# Mutating a minibinder against a YdcH family protein

A proline in a loop, with a methionine close by on either side, marks this otherwise helical site on a YdcH family protein from an uncultured Celeribacter species. The structures and binding effects below may be plausible, but all are computed, not measured.

Target sequence: MSNTPHQLIADFPEFADAIAARKLDDARFSSVLNDYNLVNEQVHLAESDMQPMEDLALNALRKTRMSLKDELYRMLTEPA

Starting binder sequence: EEEEEEELLEELAQENSEDARIIKAILKLTKKPSPRAFRKLFRFLRKMYRQNKKQGNPGAVRLILRVYRQVLRDFRRYLARRRRRRRRQ

Predicted structure:
Amino acid sequence: MSNTPHQLIADFPEFADAIAARKLDDARFSSVLNDYNLVNEQVHLAESDMQPMEDLALNALRKTRMSLKDELYRMLTEPA
Amino acid sequence: EEEEEEELLEELAQENSEDARIIKAILKLTKKPSPRAFRKLFRFLRKMYRQNKKQGNPGAVRLILRVYRQVLRDFRRYLARRRRRRRRQ
């Protein structure tokens, strides 16, 4: 277990049970969630250490994180 | 893009053979992409950055940041390919 696994749940606490269930039984959701977690981890790490030289790259990662979060939100709110 | 990685590797190999071996291994992982591989790449690049910045090696820091930017481009392309594959599936 890592120090960052609950980041999506922090934004969407009302979906905690749905997130846990779909991780197990929805391969597409699990794949997008894994991508979100990886990008989110890199954004947090880069913000602390590599910021002065990577502003453009960090902004691109933040946009990717937002896109993945939006995709996850749609999956959680749309009928299966 | 693959040509750009090969050019970067050749430049690095001429400057520092140990760093070139490490970075070559890092860039090879982008050719067999997986979430685990990218996590390892980013963790290792950050470690190299911290060590060389602490030691006052500005040339090495600059080089590591160039590699980091390339890996980020590869990572974003990888994520885009996964999104396209998910739509086809």
């Amino acid at each position: 277990m890592s120090n960052t696994p609950h980041q999506l749940i922090a934004d969407f606490p009302e979906f905690a049970d749905a997130i846990a269930a779909r991780k197990l039984d929805d391969a597409r959701f699990s794949s997008v969630l894994n991508d979100y977690n990886l990008v989110n981890e890199q954004v947090h790490l880069a913000e602390s250490d590599m910021q002065p030289m990577e502003d453009l790259a960090l902004n691109a990662l933040r946009k990717t994180r937002m896109s993945l979060k939006d995709e996850l939100y749609r999956m959680l709110t749309e009928p299966a | 893009e693959e040509e750009e990685e090969e050019e970067l590797l050749e430049e690095l190999a001429q400057e520092n053979s140990e760093d070139a071996r490490i970075i070559k291994a890092i860039l090879k992982l982008t050719k067999k992409p997986s979430p685990r591989a990218f996590r390892k790449l980013f963790r290792f690049l950050r470690k190299m950055y911290r060590q060389n910045k602490k030691q006052g090696n500005p040339g090495a820091v600059r080089l590591i940041l160039r590699v980091y930017r390339q890996v980020l481009r590869d990572f974003r392309r990888y994520l885009a390919r996964r999104r396209r594959r998910r739509r086809r599936q």

The 89-residue binder meets the target through its third and fourth helices. Each step mutates the baseline, the best design so far.

## Step 1: F38E/R39Y/L65I/R86N

Problem: Binder R39 rests on target L38 and pairs with E41, while L65 touches target M53. Binder R86 contacts target R28, S31 and V32 and pairs with D35; F38 has no lasting contact. Does F38E/R39Y/L65I/R86N make a better predicted binder?

Solution: No, a far worse one, with no reliable pose. Removing salt bridges may contribute, but no mutation is isolated.

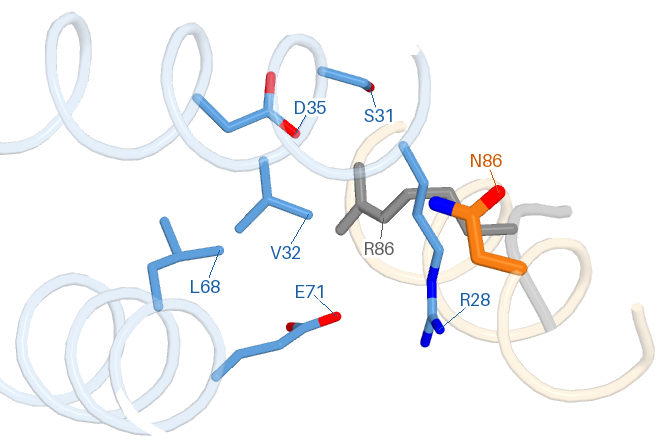
R86N, overlaid on the baseline pose near target R28, S31, V32 and D35, with the old side chain gray, the new orange and target residues blue. Each close-up shows one of several predicted models, with close polar atoms joined by dashes; a bond that most other predictions lack is treated as absent in the text.

## Step 2: F75L

Problem: Binder F75, in helix 4, lies against target L38, V39 and L61. Does F75L represent an improvement in predicted binding?

Solution: Yes, and it becomes the baseline. Leucine keeps only L38, and binder R83 loses its hydrogen bond to target S67. These losses do not explain the gain; perhaps a smaller side chain seats more easily.

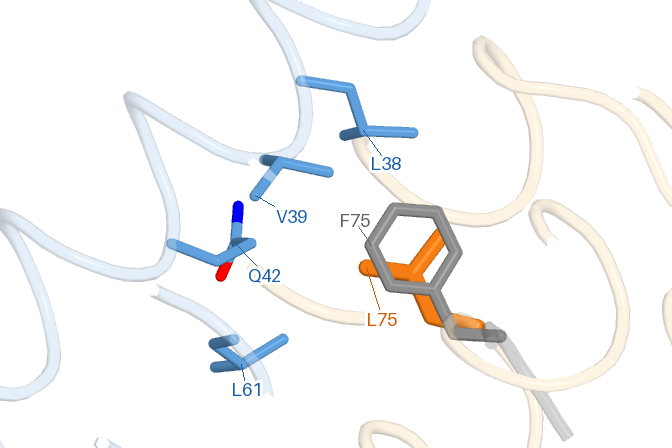
F75L beside target L38, V39, Q42 and L61.

## Step 3: Y49R/Q89K

Problem: Binder Y49 rests on target loop residue M50, and the terminal Q89 grazes target R28. In the model, does Y49R/Q89K tighten or loosen the complex?

Solution: It loosens it greatly, leaving no dependable pose. A charged arginine may replace the ring poorly against methionine, though Q89K could contribute.

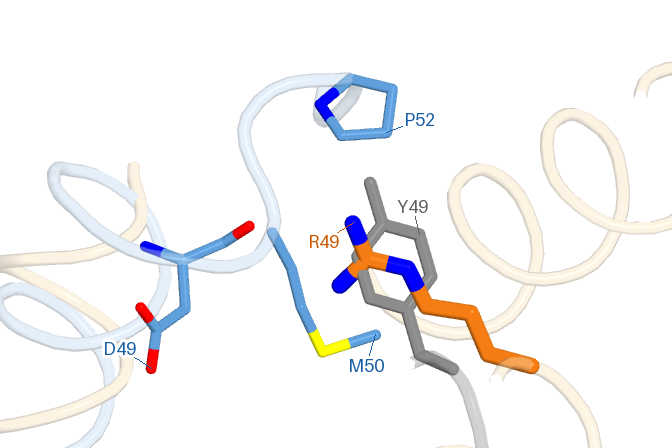
Y49R, overlaid on the baseline pose near target D49, M50 and P52.

## Step 4: R39Y/R69S

Problem: Binder R39 contacts target N34, L38 and E41, while R69 brushes target P52. Does R39Y/R69S make a better predicted binder?

Solution: Yes, and both mutations are kept. Y39 lies against target L38 and E41, S69 hydrogen-bonds to target D55, and binder R46 gains a hydrogen bond to target Q42. A short polar residue may suit the loop region, but the credit cannot be divided.

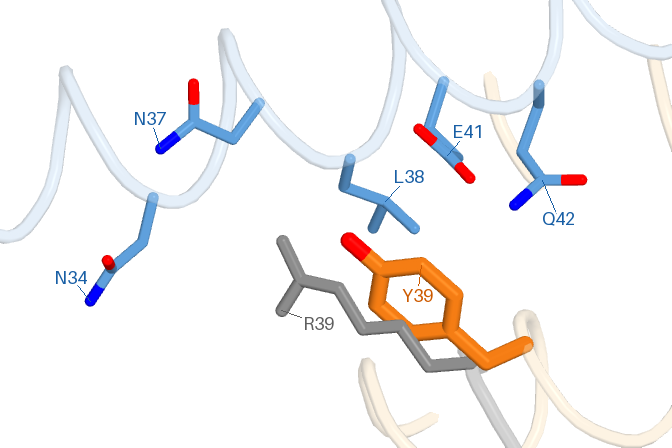
R39Y beside target N34, L38 and E41.

## Step 5: I64V

Problem: Binder I64, in helix 4, has no lasting target contact. Does I64V improve modelled binding?

Solution: No, it is a regression. Valine also stays clear of the target, while binder L75 loses target Q42 and other contacts form. The effect is presumably indirect, perhaps through the binder's own packing.

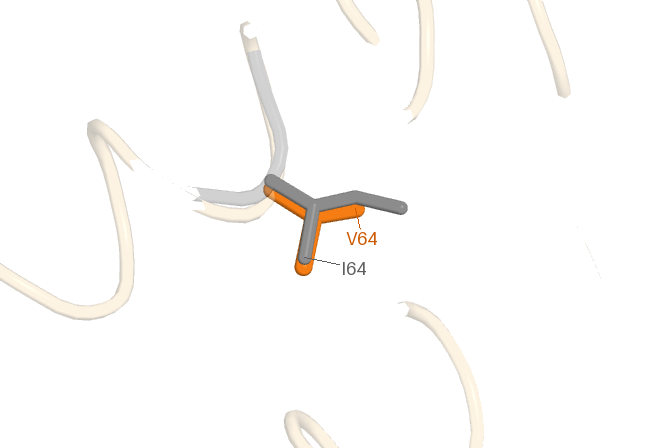
I64V, with no target residue near enough to draw.

## Step 6: I23V/P35I/L65K/R76V

Problem: Binder P35 grazes target L38, L65 grazes target M50, and R76 lies across target A60 and L61; I23 is off the interface. In the model, does I23V/P35I/L65K/R76V tighten or loosen the complex?

Solution: It tightens it, giving a new baseline. I35 settles on target L38, K65 hydrogen-bonds to the target Q51 backbone, and V76 retains A60 and L61. Aliphatic side chains plausibly suit these nonpolar patches, though none is tested alone.

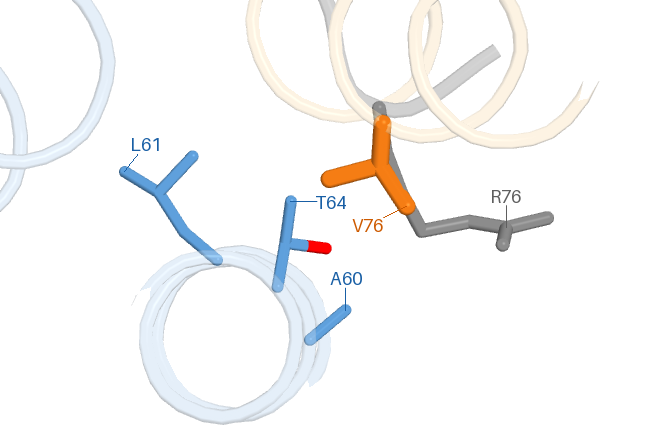
R76V beside target A60, L61 and T64.

## Step 7: L72A/R73L

Problem: Binder L72 touches target Q42 and L61, and R73 forms a salt bridge with target E54. Does L72A/R73L make a better predicted binder?

Solution: Yes, and the pair is carried forward. A72 keeps L61, L73 covers target A57, and binder S69 hydrogen-bonds to the target E54 backbone. Less bulk at 72 may let helix 4 nestle closer.

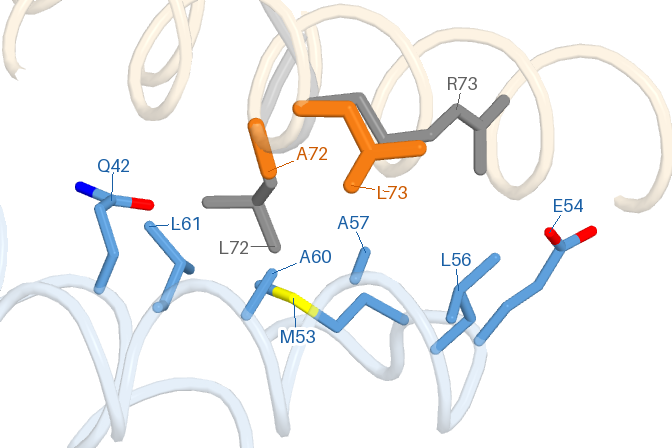
L72A/R73L near target Q42, E54, A57 and L61.

## Step 8: K65T/Y68K/A72P

Problem: Binder K65 lies along target P52, M53 and E54. Binder Y68 hydrogen-bonds to target Q42 and touches M53, while A72 meets target L61. Does K65T/Y68K/A72P improve predicted binding?

Solution: No, it is a large regression. T65 loses contact, K68 trades Q42 for target Q51 and P52, and P72 adds target M53 and A57. Proline may distort helix 4, compounding the lost interactions.

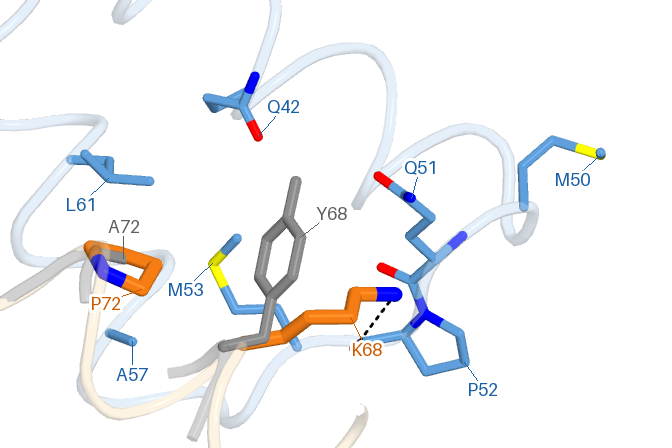
Y68K/A72P near target Q42, Q51, P52, M53 and L61.

## Step 9: Q14A/Y39A

Problem: Binder Y39 rests on target L38; Q14 is off the interface. In the model, does Q14A/Y39A tighten or loosen the complex?

Solution: Neither appreciably, so the baseline stands. A39 only skims L38, and binder F42 loses it, suggesting that the ring at 39 contributes little here.

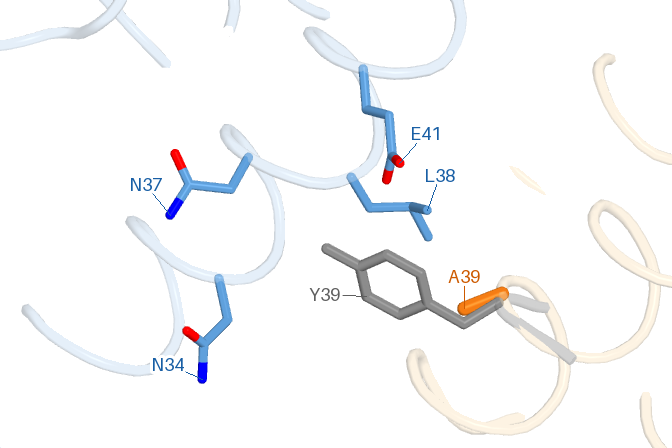
Y39A near target N34, L38 and E41.

## Step 10: R66K

Problem: Binder R66 just reaches target E54. Does R66K make a better predicted binder?

Solution: No, it is about the same and is not kept. Lysine preserves both the charge and the glancing contact, which probably explains the tie.

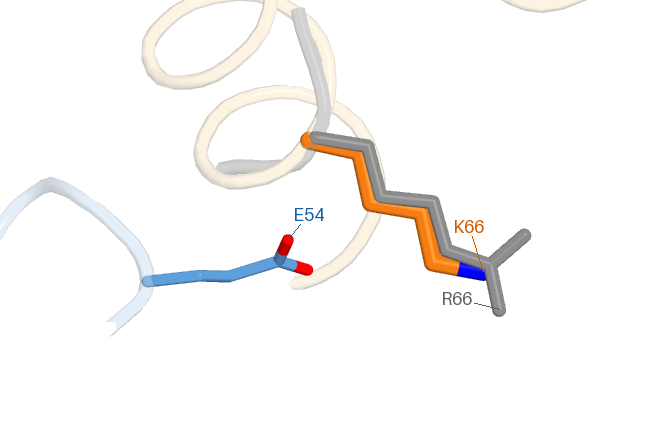
R66K beside target E54.

## Step 11: Y39W/Y68F/L79Y

Problem: Binder Y39 touches target L38, Y68 engages target Q42 and M53, and L79 meets target D35 and T64. Does Y39W/Y68F/L79Y improve modelled binding?

Solution: No, it is a large regression. W39 adds target E41 and Y79 keeps leucine's partners, but F68 cannot hydrogen-bond to Q42. Binder R83 also leaves target L68. The missing hydroxyl or crowding at 79 could be responsible.

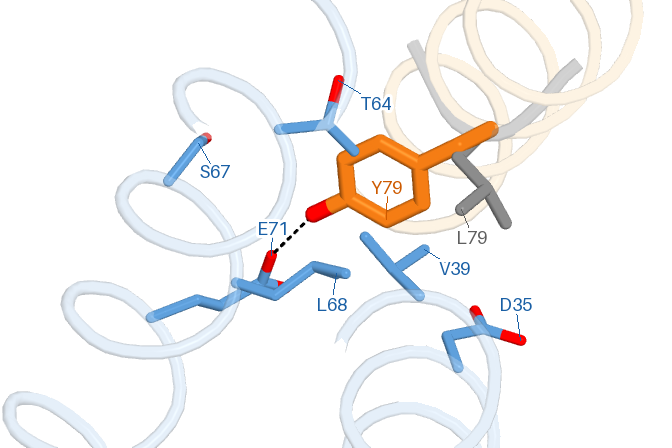
L79Y near target D35, T64, S67 and L68.

## Step 12: L27A/L79I/R83M

Problem: Binder L79 meets target D35 and T64, and R83 lies on target S67 and L68; L27 is off the interface. In the model, does L27A/L79I/R83M tighten or loosen the complex?

Solution: It tightens it, and all three join the baseline. I79 additionally reaches target L68, M83 keeps arginine's partners, and binder R86 gains contact with target E71. Better nonpolar cover of L68 is a possible cause.

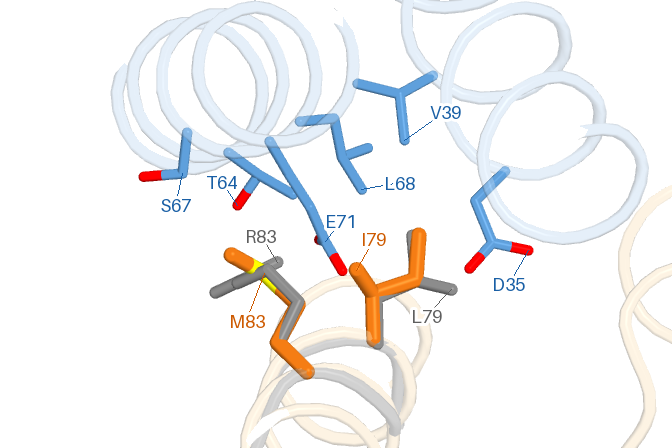
L79I/R83M near target D35, T64, S67 and L68.

## Step 13: Y39A/R62K

Problem: Binder Y39 still rests on target L38, while R62 has no lasting contact. Does Y39A/R62K make a better predicted binder?

Solution: No, it is much the same, and the baseline stays. Alanine hardly reaches L38 and K62 remains uninvolved, again suggesting that the ring is dispensable.

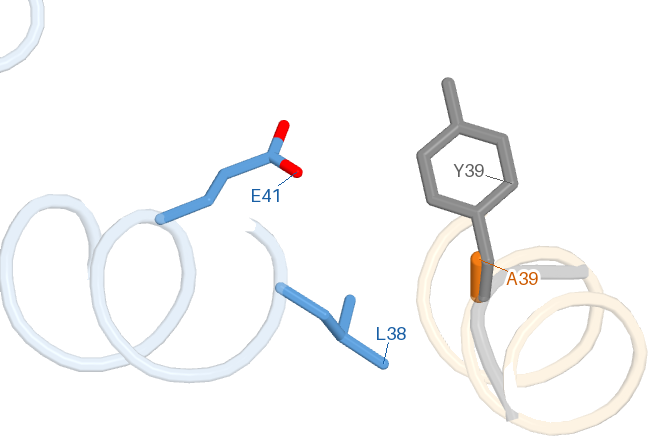
Y39A near target L38 and E41.

## Step 14: F42L/R46L/S69Q

Problem: Binder F42 touches target Q42, R46 spans target L45 and Q51, and S69 hydrogen-bonds to the target E54 backbone. Does F42L/R46L/S69Q improve predicted binding?

Solution: No, it is a large regression. L42 keeps Q42, and Q69 keeps the hydrogen bond while adding target M53 and A57. However, binder positions 46, 49 and 68 all lose target Q51. A shorter residue at 46 or a longer one at 69 may unsettle the loop contacts.

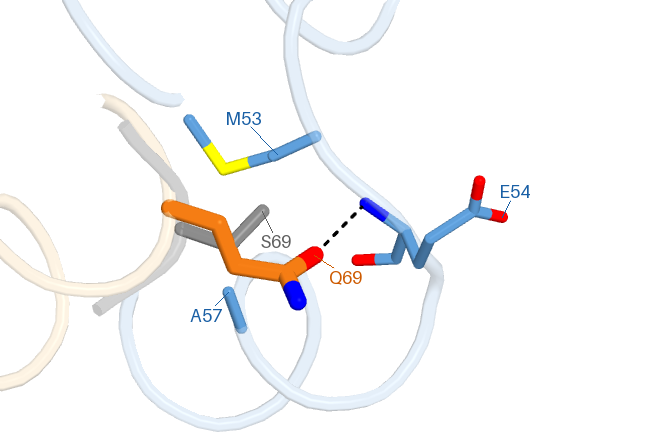
S69Q beside target M53, E54 and A57.

## Step 15: Y49F/R66K/L73M/R86M

Problem: Binder Y49 touches target Q51 and P52, R66 grazes target E54, and L73 covers target A57. Binder R86 forms salt bridges with target D35 and E71. In the model, does Y49F/R66K/L73M/R86M tighten or loosen the complex?

Solution: It loosens it. F49 exchanges Q51 for target M50, and M73 adds target A60. Uncharged M86 loses the salt bridges, a plausible cause even though binder R87 picks up E71. R66K alone had little effect.

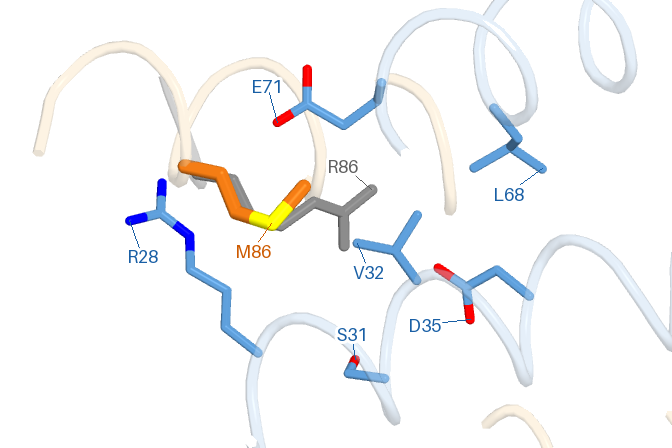
R86M near target R28, V32, D35 and E71.

## Step 16: Q14A/I22K/A80E

Problem: Binder Q14, I22 and A80 all lack lasting target contacts. Does Q14A/I22K/A80E make a better predicted binder?

Solution: No, a worse one. The replacements also stay clear, while binder R46 and Y68 lose target Q51. The contacts offer no direct explanation; the new charges might disturb the binder's fold.

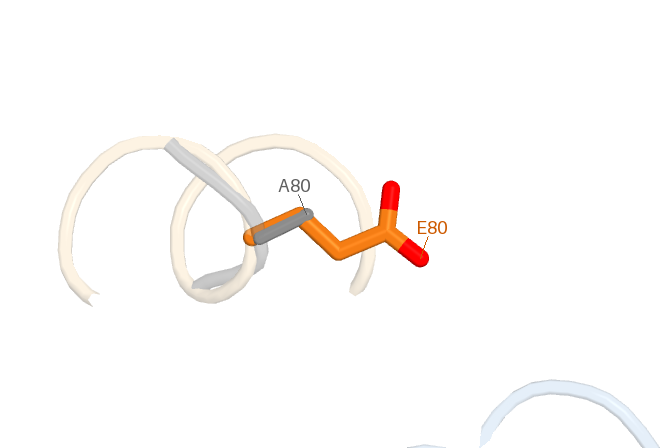
A80E, with no target residue near enough to draw.

## Step 17: A72W

Problem: Binder A72 sits against target M53 and L61. Does A72W improve modelled binding?

Solution: No, it is a large regression. Tryptophan adds target Q42, but binder I35, F42 and R46 lose target D35, Q42 and L45, respectively. The bulky ring probably wedges helix 3 away.

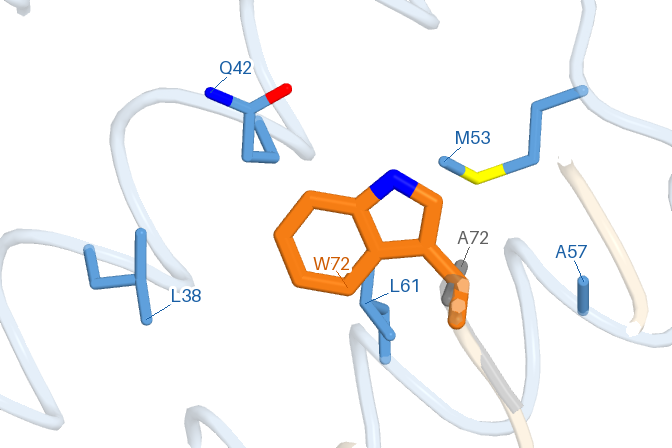
A72W among target Q42, M53 and L61.

## Step 18: F42L/M83R

Problem: Binder F42 touches target Q42, and M83 lies on target S67 and L68. In the model, does F42L/M83R tighten or loosen the complex?

Solution: Neither noticeably, so the baseline holds. L42 keeps Q42, while R83 retains L68 and trades S67 for a salt bridge with target E71. Both swaps seem tolerated, which points toward R46L or S69Q in step 14.

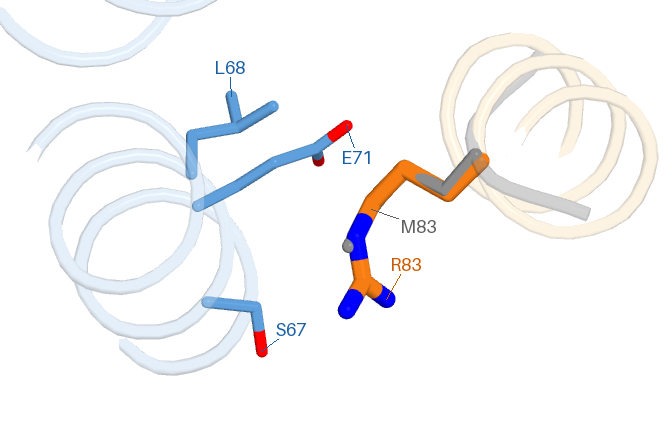
M83R beside target S67, L68 and E71.

## Step 19: Y68F/L73M/R86W/R87K

Problem: Binder Y68 hydrogen-bonds to target Q42, L73 covers target A57, and R86 pairs with target D35 and E71; R87 has no lasting contact. Does Y68F/L73M/R86W/R87K make a better predicted binder?

Solution: No, a worse one. M73 adds target A60, but F68 loses the hydrogen bond and W86 the salt bridges. Either polar loss could account for the decline.

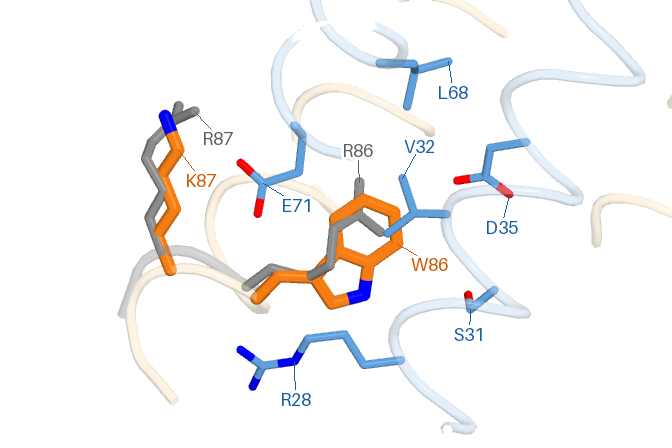
R86W/R87K near target R28, V32, D35 and E71.

## What the predictions favor

The best design comes from step 12. It has a confidently modelled interface and is predicted to bind far better than the start, carrying I23V/L27A/P35I/R39Y/L65K/R69S/L72A/R73L/F75L/R76V/L79I/R83M.

Final binder sequence: EEEEEEELLEELAQENSEDARIVKAIAKLTKKPSIRAFYKLFRFLRKMYRQNKKQGNPGAVRLIKRVYSQVALDLVRYIARRMRRRRRQ

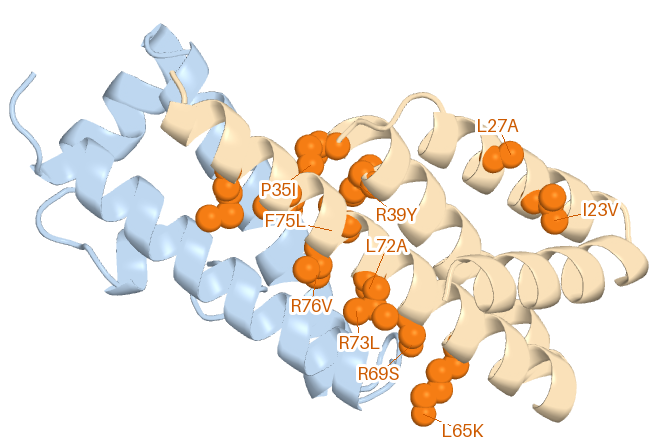
The final complex, with the target pale blue, the binder pale orange and side chains that differ from the start as orange spheres.

The predictions favor modest aliphatic side chains along the target's helices: binder I35 and L75 on target L38, A72 and V76 on target L61, L73 on target A57, and I79 on target T64 and L68. The clearest lessons, from single mutations, are leucine over phenylalanine at 75, alanine over tryptophan at 72, and isoleucine over valine at the noncontacting 64.

Around that core, the models favor binder Y68 hydrogen-bonded to target Q42, R86 paired with target D35 and E71, and R46, Y49, K65 and S69 along the target loop. These preferences rest on combined mutations and are less certain. Binder positions 39, 42, 66 and 83 appear more tolerant. The predictions argue against bulky rings at 72, 75 and possibly 79, proline within helix 4, and sacrificing the polar partners of target Q42, D35 and E71.